The target was the serine/threonine-protein kinase PLK4 of Drosophila melanogaster, possibly a single domain of it.

Target sequence: GPMGQNIPIKRINVPEIGIATELSHGVVQVQFYDGSVVSVIPSMQGGGITYTQPNGTSTHFGKGDDLPFPVRDRVGQIPNIQLKLKTAPLLGS

Starting nanobody (VHH), numbered sequentially like the target: EVQLQESGGGLVQAGGSLRLSCAASGRTDSITSVGWFRQAPGKEREFVAEILLFIDSSYYADSVKGRFTISRDNAKNTVYLQMNSLKPEDTAVYYCAAKVLGTNDYDYWGQGTQVTVSS

Folding the sequences together gives this model.
Amino acid sequence: GPMGQNIPIKRINVPEIGIATELSHGVVQVQFYDGSVVSVIPSMQGGGITYTQPNGTSTHFGKGDDLPFPVRDRVGQIPNIQLKLKTAPLLGS
Amino acid sequence: EVQLQESGGGLVQAGGSLRLSCAASGRTDSITSVGWFRQAPGKEREFVAEILLFIDSSYYADSVKGRFTISRDNAKNTVYLQMNSLKPEDTAVYYCAAKVLGTNDYDYWGQGTQVTVSS
């Protein structure tokens, strides 16, 4: 339900990119091989993305924000990763 | 498939402005980004600007930064390139191009629209 915990429901390995995880509230997290993470926030939760550097520092980018070049490369891959997650099996099934 | 059609090109004096439009049709819900490119006679095609539709994030070539703005109208499946402070070196055929879900390449291209900037 709408008050459920935000737990992983799908996880896939994306060759040459990293590990993509879908959470139960719809957040998609992509951990890249360099240790950085992009978290994609559903529009009903405010939208945008959060970029977490390997050292743990996080920055949120909203719709229309300029993306620094390293972040832009990673974000550009998100739609294709979301497509791959769509057909992935649920975890724990 | 996706089809793209540019419009808005023309002749303008240096310092002037033009707004180009890139109208998309077909399977437009598959489009992930739209880019503008240009090609002057005898030169290679060069990148001008790109918008990632997922987050409306824009990126510009250094030569146009601060003068050009890429934007979109969600209701019309149209991407715009506002070109201000035009210079003779901006003279080129301008093409819009699209990437779609499943690829990382600009696979769909318009026919181009001529922009001519006179001194």
């Amino acid at each position: 339900g709408p008050m459920g915990q935000n737990i992983p429901i799908k996880r896939i390995n994306v060759p040459e990119i990293g590990i993509a995880t879908e959470l139960s509230h719809g957040v998609v997290q992509v951990q890249f091989y360099d240790g950085s993470v992009v978290s994609v926030i559903p529009s009903m939760q405010g939208g945008g993305i959060t970029y977490t550097q390997p050292n743990g520092t996080s920055t949120h980018f909203g719709k229309g924000d300029d993306l620094p070049f390293p972040v832009r490369d990673r974000v550009g891959q998100i739609p294709n990763i979301q497509l791959k997650l769509k057909t992935a099996p649920l975890l724990g099934s | 498939e996706v089809q793209l059609q540019e419009s808005g090109g023309g002749l303008v004096q240096a310092g002037g402005s033009l707004r180009l439009s890139c109208a998309a049709s077909g399977r437009t819900d598959s489009i992930t980004s739209v880019g503008w490119f240009r090609q002057a006679p005898g030169k290679e095609r060069e990148f001008v600007a790109e918008i990632l539709l997922f987050i409306d994030s824009s990126y510009y070539a250094d030569s146009v930064k601060g003068r050009f703005t890429i934007s979109r109208d969600n209701a019309k499946n149209t991407v715009y390139l506002q070109m201000n402070s035009l210079k003779p070196e901006d003279t080129a055929v301008y093409y819009c191009a699209a990437k779609v879900l499943g690829t990382n390449d600009y696979d769909y291209w318009g026919q181009g629209t001529q922009v001519t900037v006179s001194s």

All structures were computed rather than measured, as was every judgment of whether binding rose, fell or held.

For the I55N variant, predicted binding deteriorated sharply. In the starting design, which served as the first template, I55 of CDR2 lay against target G48, I49 and G62 and made a backbone hydrogen bond with target G64. With asparagine, the binder could not be placed reliably. The two side chains are similar in size, so the likely problem was a polar amide on a surface suited to hydrocarbon.

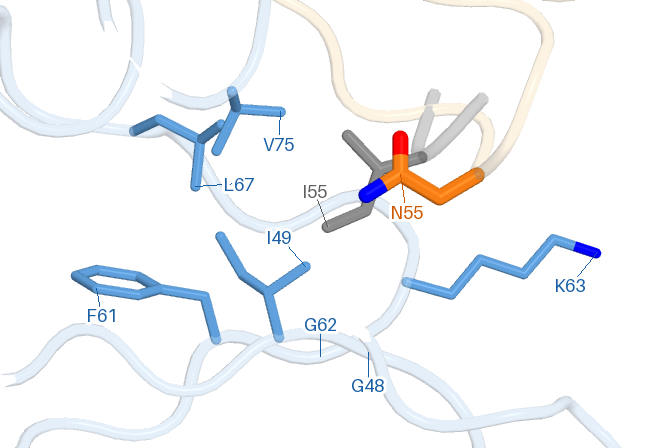
I55N near target G48, I49 and G62, with the old side chain in gray, the new one in orange and target residues in blue. The close-ups each come from a single predicted structure, whose polar contacts are dashed; the discussion ignores those that don't recur across predictions.

The L52K+S57I form was predicted to grip the target far less tightly. In the template's CDR2, L52 rested on target R72 and G76, while S57 touched target L67 and hydrogen-bonded to target R72 and the D65 backbone. No dependable complex emerged for the variant. Lysine may have been repelled by the target arginine, and isoleucine added bulk while removing a hydroxyl, but their effects could not be separated.

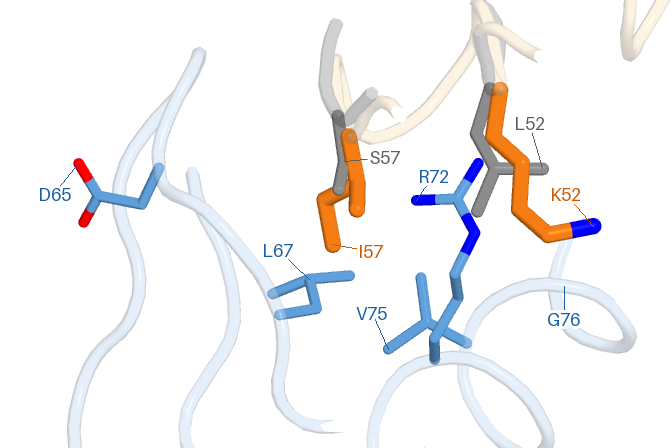
L52K+S57I laid onto the template's pose, near target D65, L67, R72, V75 and G76.

With S57F+D107G, the binder was expected to hold the target much more weakly. Its placement was again uncertain. D107 in CDR3 had no lasting contact with the target, whereas S57 sat closely among target D65, L67 and R72. Crowding by the phenyl ring was therefore the more obvious suspect, although glycine could also have loosened CDR3.

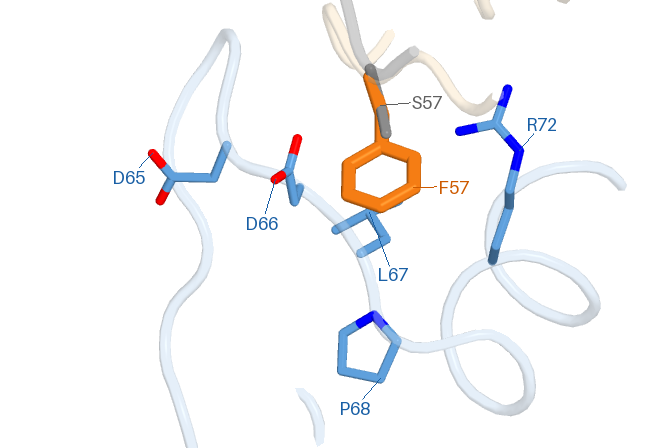
S57F laid onto the template's pose, near target D65, L67 and R72.

Predicted affinity with E50D improved on the template. This CDR2 residue formed a salt bridge with target R72 both before and after losing a methylene group. Elsewhere, binder D56 gave up its packing and salt bridge with target K63, and S57 lost its bond to the target D65 backbone. These losses did not explain the gain, though a shorter, less flexible acid may have held the arginine more favorably. E50D was carried forward.

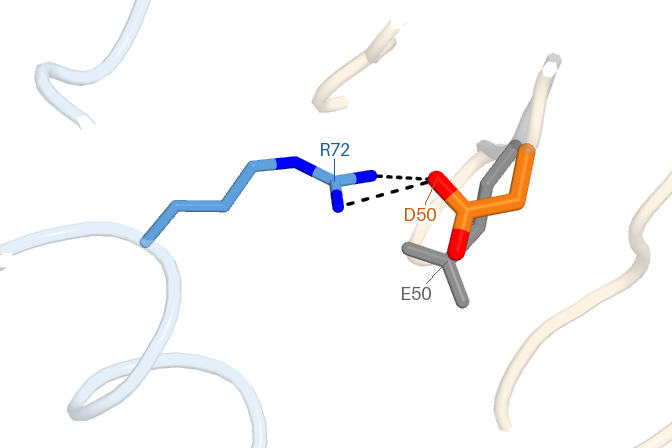
E50D beside target R72.

For S57T, the computed verdict was a loss. Threonine kept the contact with target L67 and added one with D65, but the serine's hydrogen bonds to target R72 disappeared. Binder D56 and S58 gained backbone bonds to target G64 and D65, while I55 lost its hold on G62 and G64. The branched side chain seemed to need more room than the site offered, pushing the loop into a different arrangement.

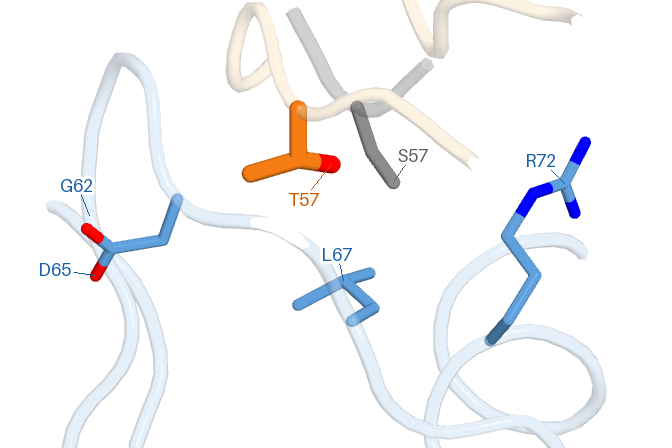
S57T among target G62, D65, L67 and R72.

For the L52F+T103G variant, modelled binding improved. F52 retained the leucine's contacts with target R72 and G76 and also reached V75, plausibly because a broad ring covered more of that helix. In CDR3, G103 made the same backbone hydrogen bond to target N80 as threonine had, and binder I55 slipped off target G62. The added packing pointed to F52, but neither substitution was tested alone. Both entered the template.

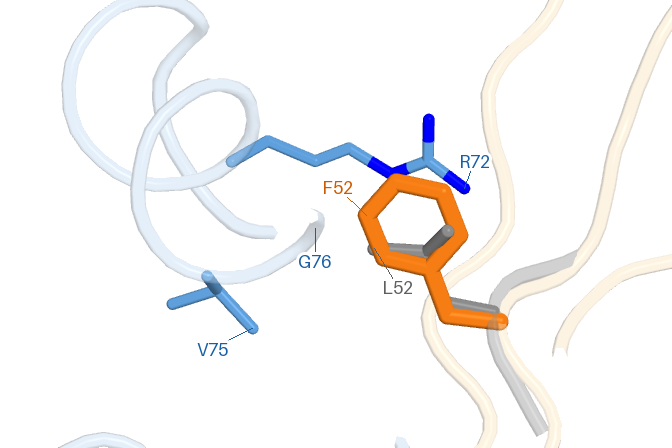
L52F against target R72, V75 and G76.

The I55V form was predicted to grip less tightly. Valine preserved the backbone bond to target G64 and touched target V75, but no longer reached G48 or I49. Hydrophobic character alone was apparently insufficient here, and the extra carbon of isoleucine helped to fill the site.

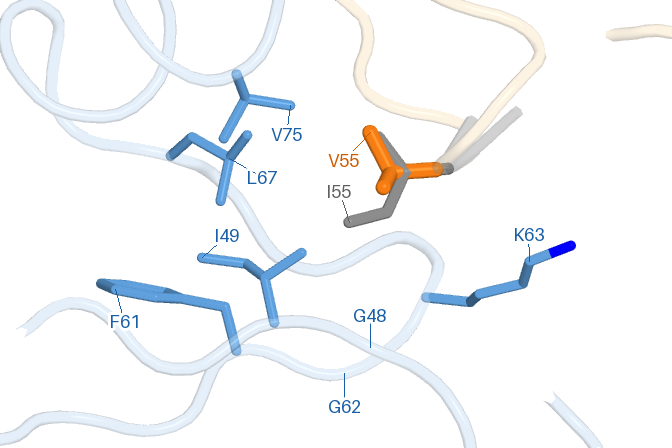
I55V near target G48, I49 and V75.

With G102L, the binder's expected hold on the target weakened. Leucine kept the glycine's backbone bond to target N80 and added packing against target L83, yet its CDR3 neighbors G103 and N104 both lost their hydrogen bonds to N80. Glycine may have allowed a loop shape that was worth more than the new hydrophobic contact.

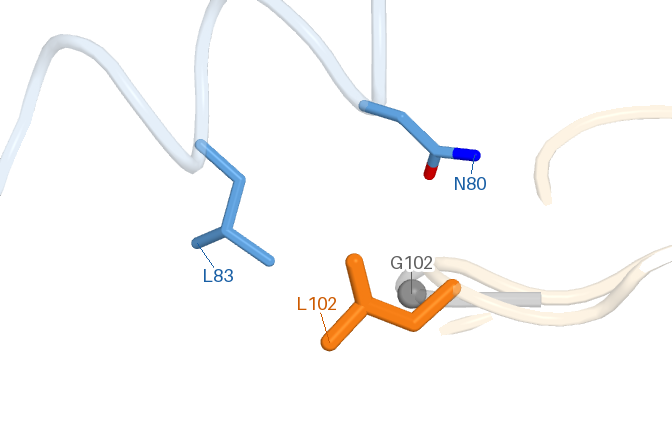
G102L beside target N80 and L83.

Predicted affinity with S57F+L101Y fell far below the template's. Y101 in CDR3 rested on target P79, as leucine had. F57 lost the serine's bonds to target R72 and spread across target G48, I49, F61, G62, K63, D65 and L67. The binder shifted, and its I55 lost contact with target G48 and G64. The ring appeared to compete for the space used by I55, so its many contacts may have come at the cost of the overall fit. A contribution from Y101 could not be excluded.

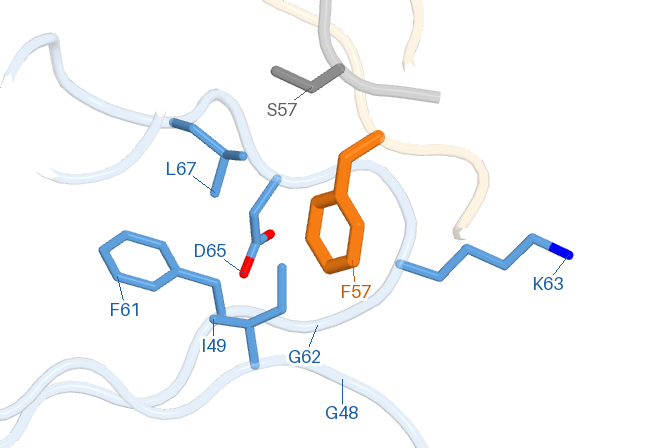
S57F among target G48, I49, F61, G62, K63, D65 and L67.

For L53R, the computed verdict was a heavy loss. Neither leucine nor arginine at this CDR2 position touched the target consistently. The backbone bond to target G64 passed from binder I55 to D56, suggesting some movement of the loop. Direct contacts did not account for so large an effect, but L53 may have supported the shape of CDR2.

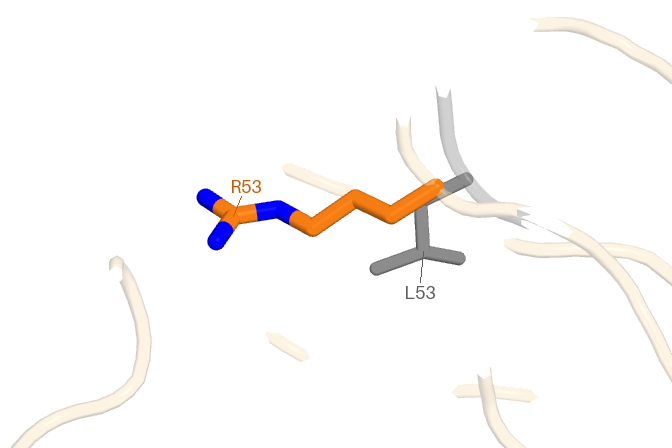
L53R, with no target residue close enough to be drawn.

For the F52Y variant, predicted binding persisted essentially unchanged. Tyrosine covered target R72, V75 and G76 just as phenylalanine did. The shared ring seemed to do the work, with the hydroxyl tolerated but finding no partner. The template kept F52.

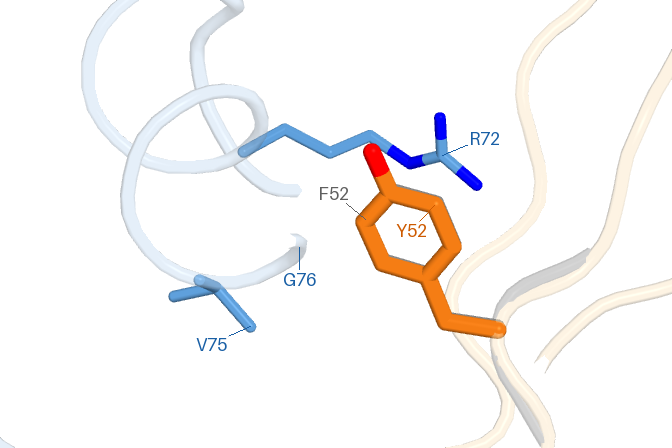
F52Y against target R72, V75 and G76.

The L53D form was modelled as gripping less tightly. Aspartate, like the leucine it replaced, made no persistent target contact. Neighboring binder F54 moved off target P79 and onto V40 and I49, I55 regained target G62, and N104 lost its bond to target N80. Since both charges had fared poorly at position 53, an indirect structural role for the hydrophobic leucine was a better explanation than charge repulsion.

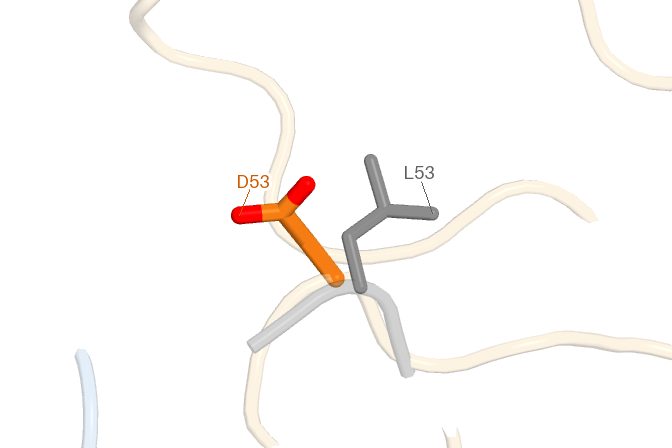
L53D, with no target residue near enough to be shown.

With S57A, the binder was predicted to grip the target better. Alanine gave up the hydrogen bonds to target R72 and simply packed against target L67. Around it, binder F52 reached L67, F54 gained target I49, and the I55 backbone bond moved from target G64 to K63. The binder's own framework R72 also no longer lay near the like-charged target K63. Set beside the threonine result, this suggested that small size mattered more than a hydroxyl, letting neighboring hydrophobic groups settle in. S57A joined the template.

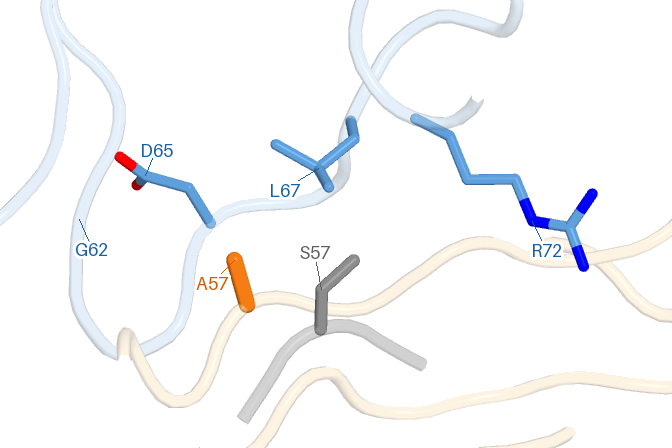
S57A among target G62, D65, L67 and R72.

Predicted affinity with F52H+Y106S declined steeply from the template's. F52 had been covering target L67, R72, V75 and G76, while Y106 in CDR3 only grazed target R72. The variant yielded no trustworthy binding geometry. A smaller, more polar imidazole may have been a poor substitute for the phenyl ring, but losing Y106 could also have unsettled CDR3.

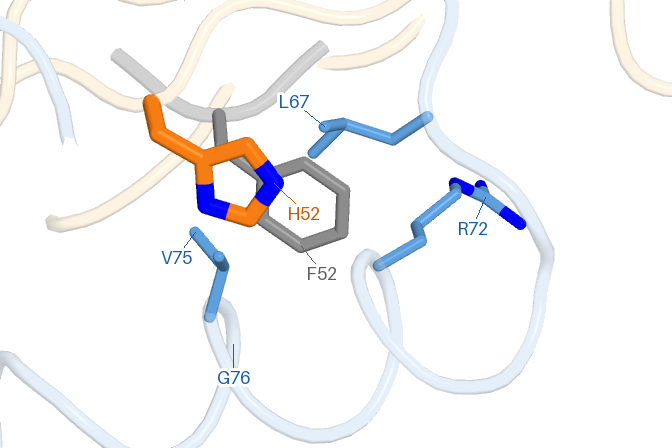
F52H near target L67, R72, V75 and G76.

For D50W+A57L, the computed verdict was a severe loss. Tryptophan removed the acid that paired with target R72, and leucine put a larger group where alanine had fitted against target L67. The modelling did not settle on a credible complex. Either the missing salt bridge or crowding at one or both positions could have been responsible.

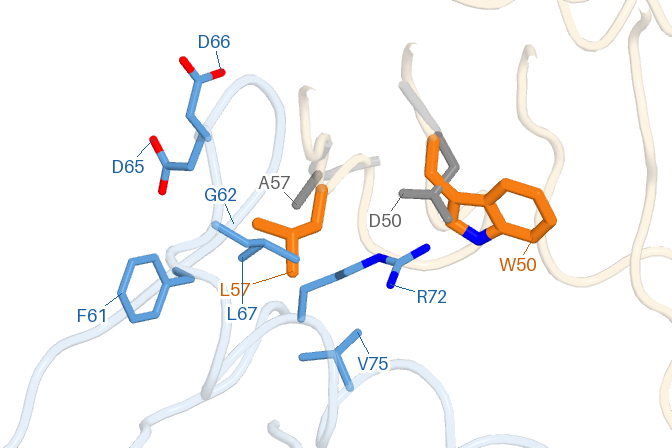
D50W+A57L laid onto the template's pose, near target D65, L67 and R72.

For the Y59F variant, binding was expected to stay about the same. Both rings at this CDR2 position lay against target P68, F69 and R72, so the hydroxyl appeared dispensable. Binder N104 lost its hydrogen bond to target N80 without an evident penalty. Y59 was retained.

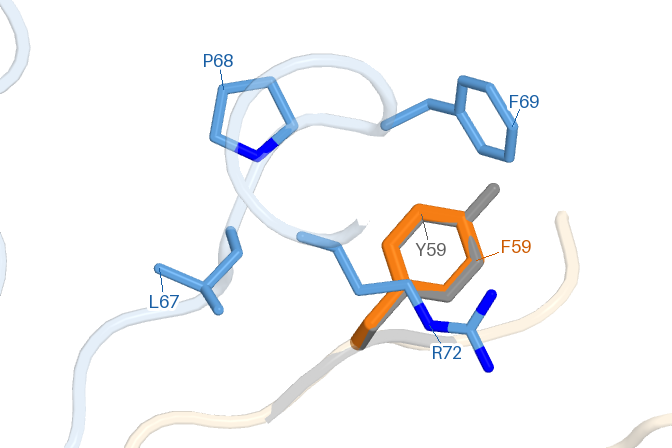
Y59F against target P68, F69 and R72.

The I55L form was predicted to grip less tightly. Leucine kept the packing on target G48, I49 and V75 and the backbone bond to K63, and also touched G62. However, binder F54 lost its contact with target I49. Moving the branch point may have disturbed how these adjacent side chains fitted together. Along with asparagine and valine, this indicated a site sensitive to shape as well as polarity.

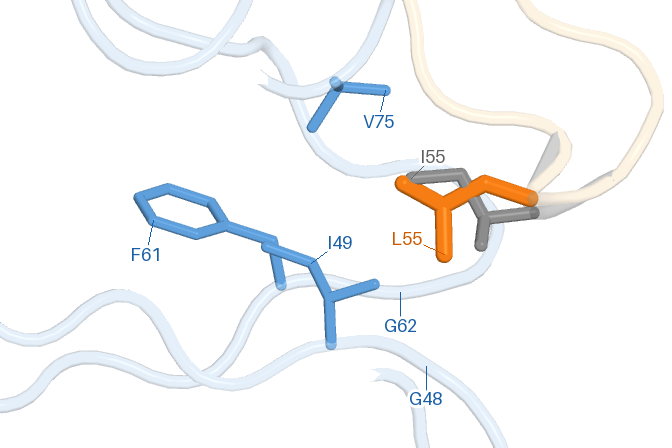
I55L near target G48, I49, G62 and V75.

The best design overall carried E50D+L52F+S57A+T103G. It was predicted to bind far better than the starting nanobody, with a confidently modelled interface.

Final sequence: EVQLQESGGGLVQAGGSLRLSCAASGRTDSITSVGWFRQAPGKEREFVADIFLFIDASYYADSVKGRFTISRDNAKNTVYLQMNSLKPEDTAVYYCAAKVLGGNDYDYWGQGTQVTVSS

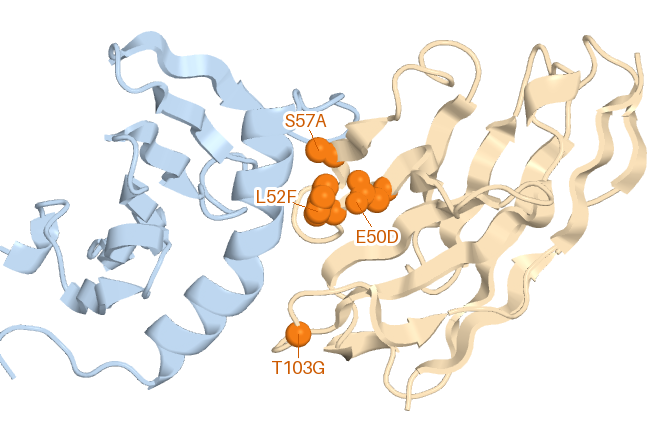
The whole final complex, with the target in pale blue, the binder in pale orange and the side chains that differ from the start as orange spheres.

The predictions favored an interface carried mainly by CDR2. Target R72 was best met by a short acid at binder position 50, with aromatic rings at 52 and 59, where phenylalanine and tyrosine served about equally. Binder F54, never varied, covered target V40, I49, V75, I78 and P79. Beside it, position 55 favored isoleucine over valine, leucine and especially asparagine. Position 57 did best with alanine against target L67, alongside backbone bonds from binder I55, D56 and S58 to the target's K63 to L67 loop. In CDR3, L101 lay on target P79 and L83, while G102, G103 and N104 hydrogen-bonded to target N80, with glycine preferred to leucine at 102.

The predictions argued against a charge at binder position 53, even though it made no steady contact, and against anything larger than serine at 57. Lysine or histidine at 52 and tryptophan at 50 were also suspect, though each was tried only alongside another substitution. Added contacts often came with weaker predicted binding when neighboring residues lost theirs, so the favored side chains were those that filled their own site while leaving the rest of the loop well seated.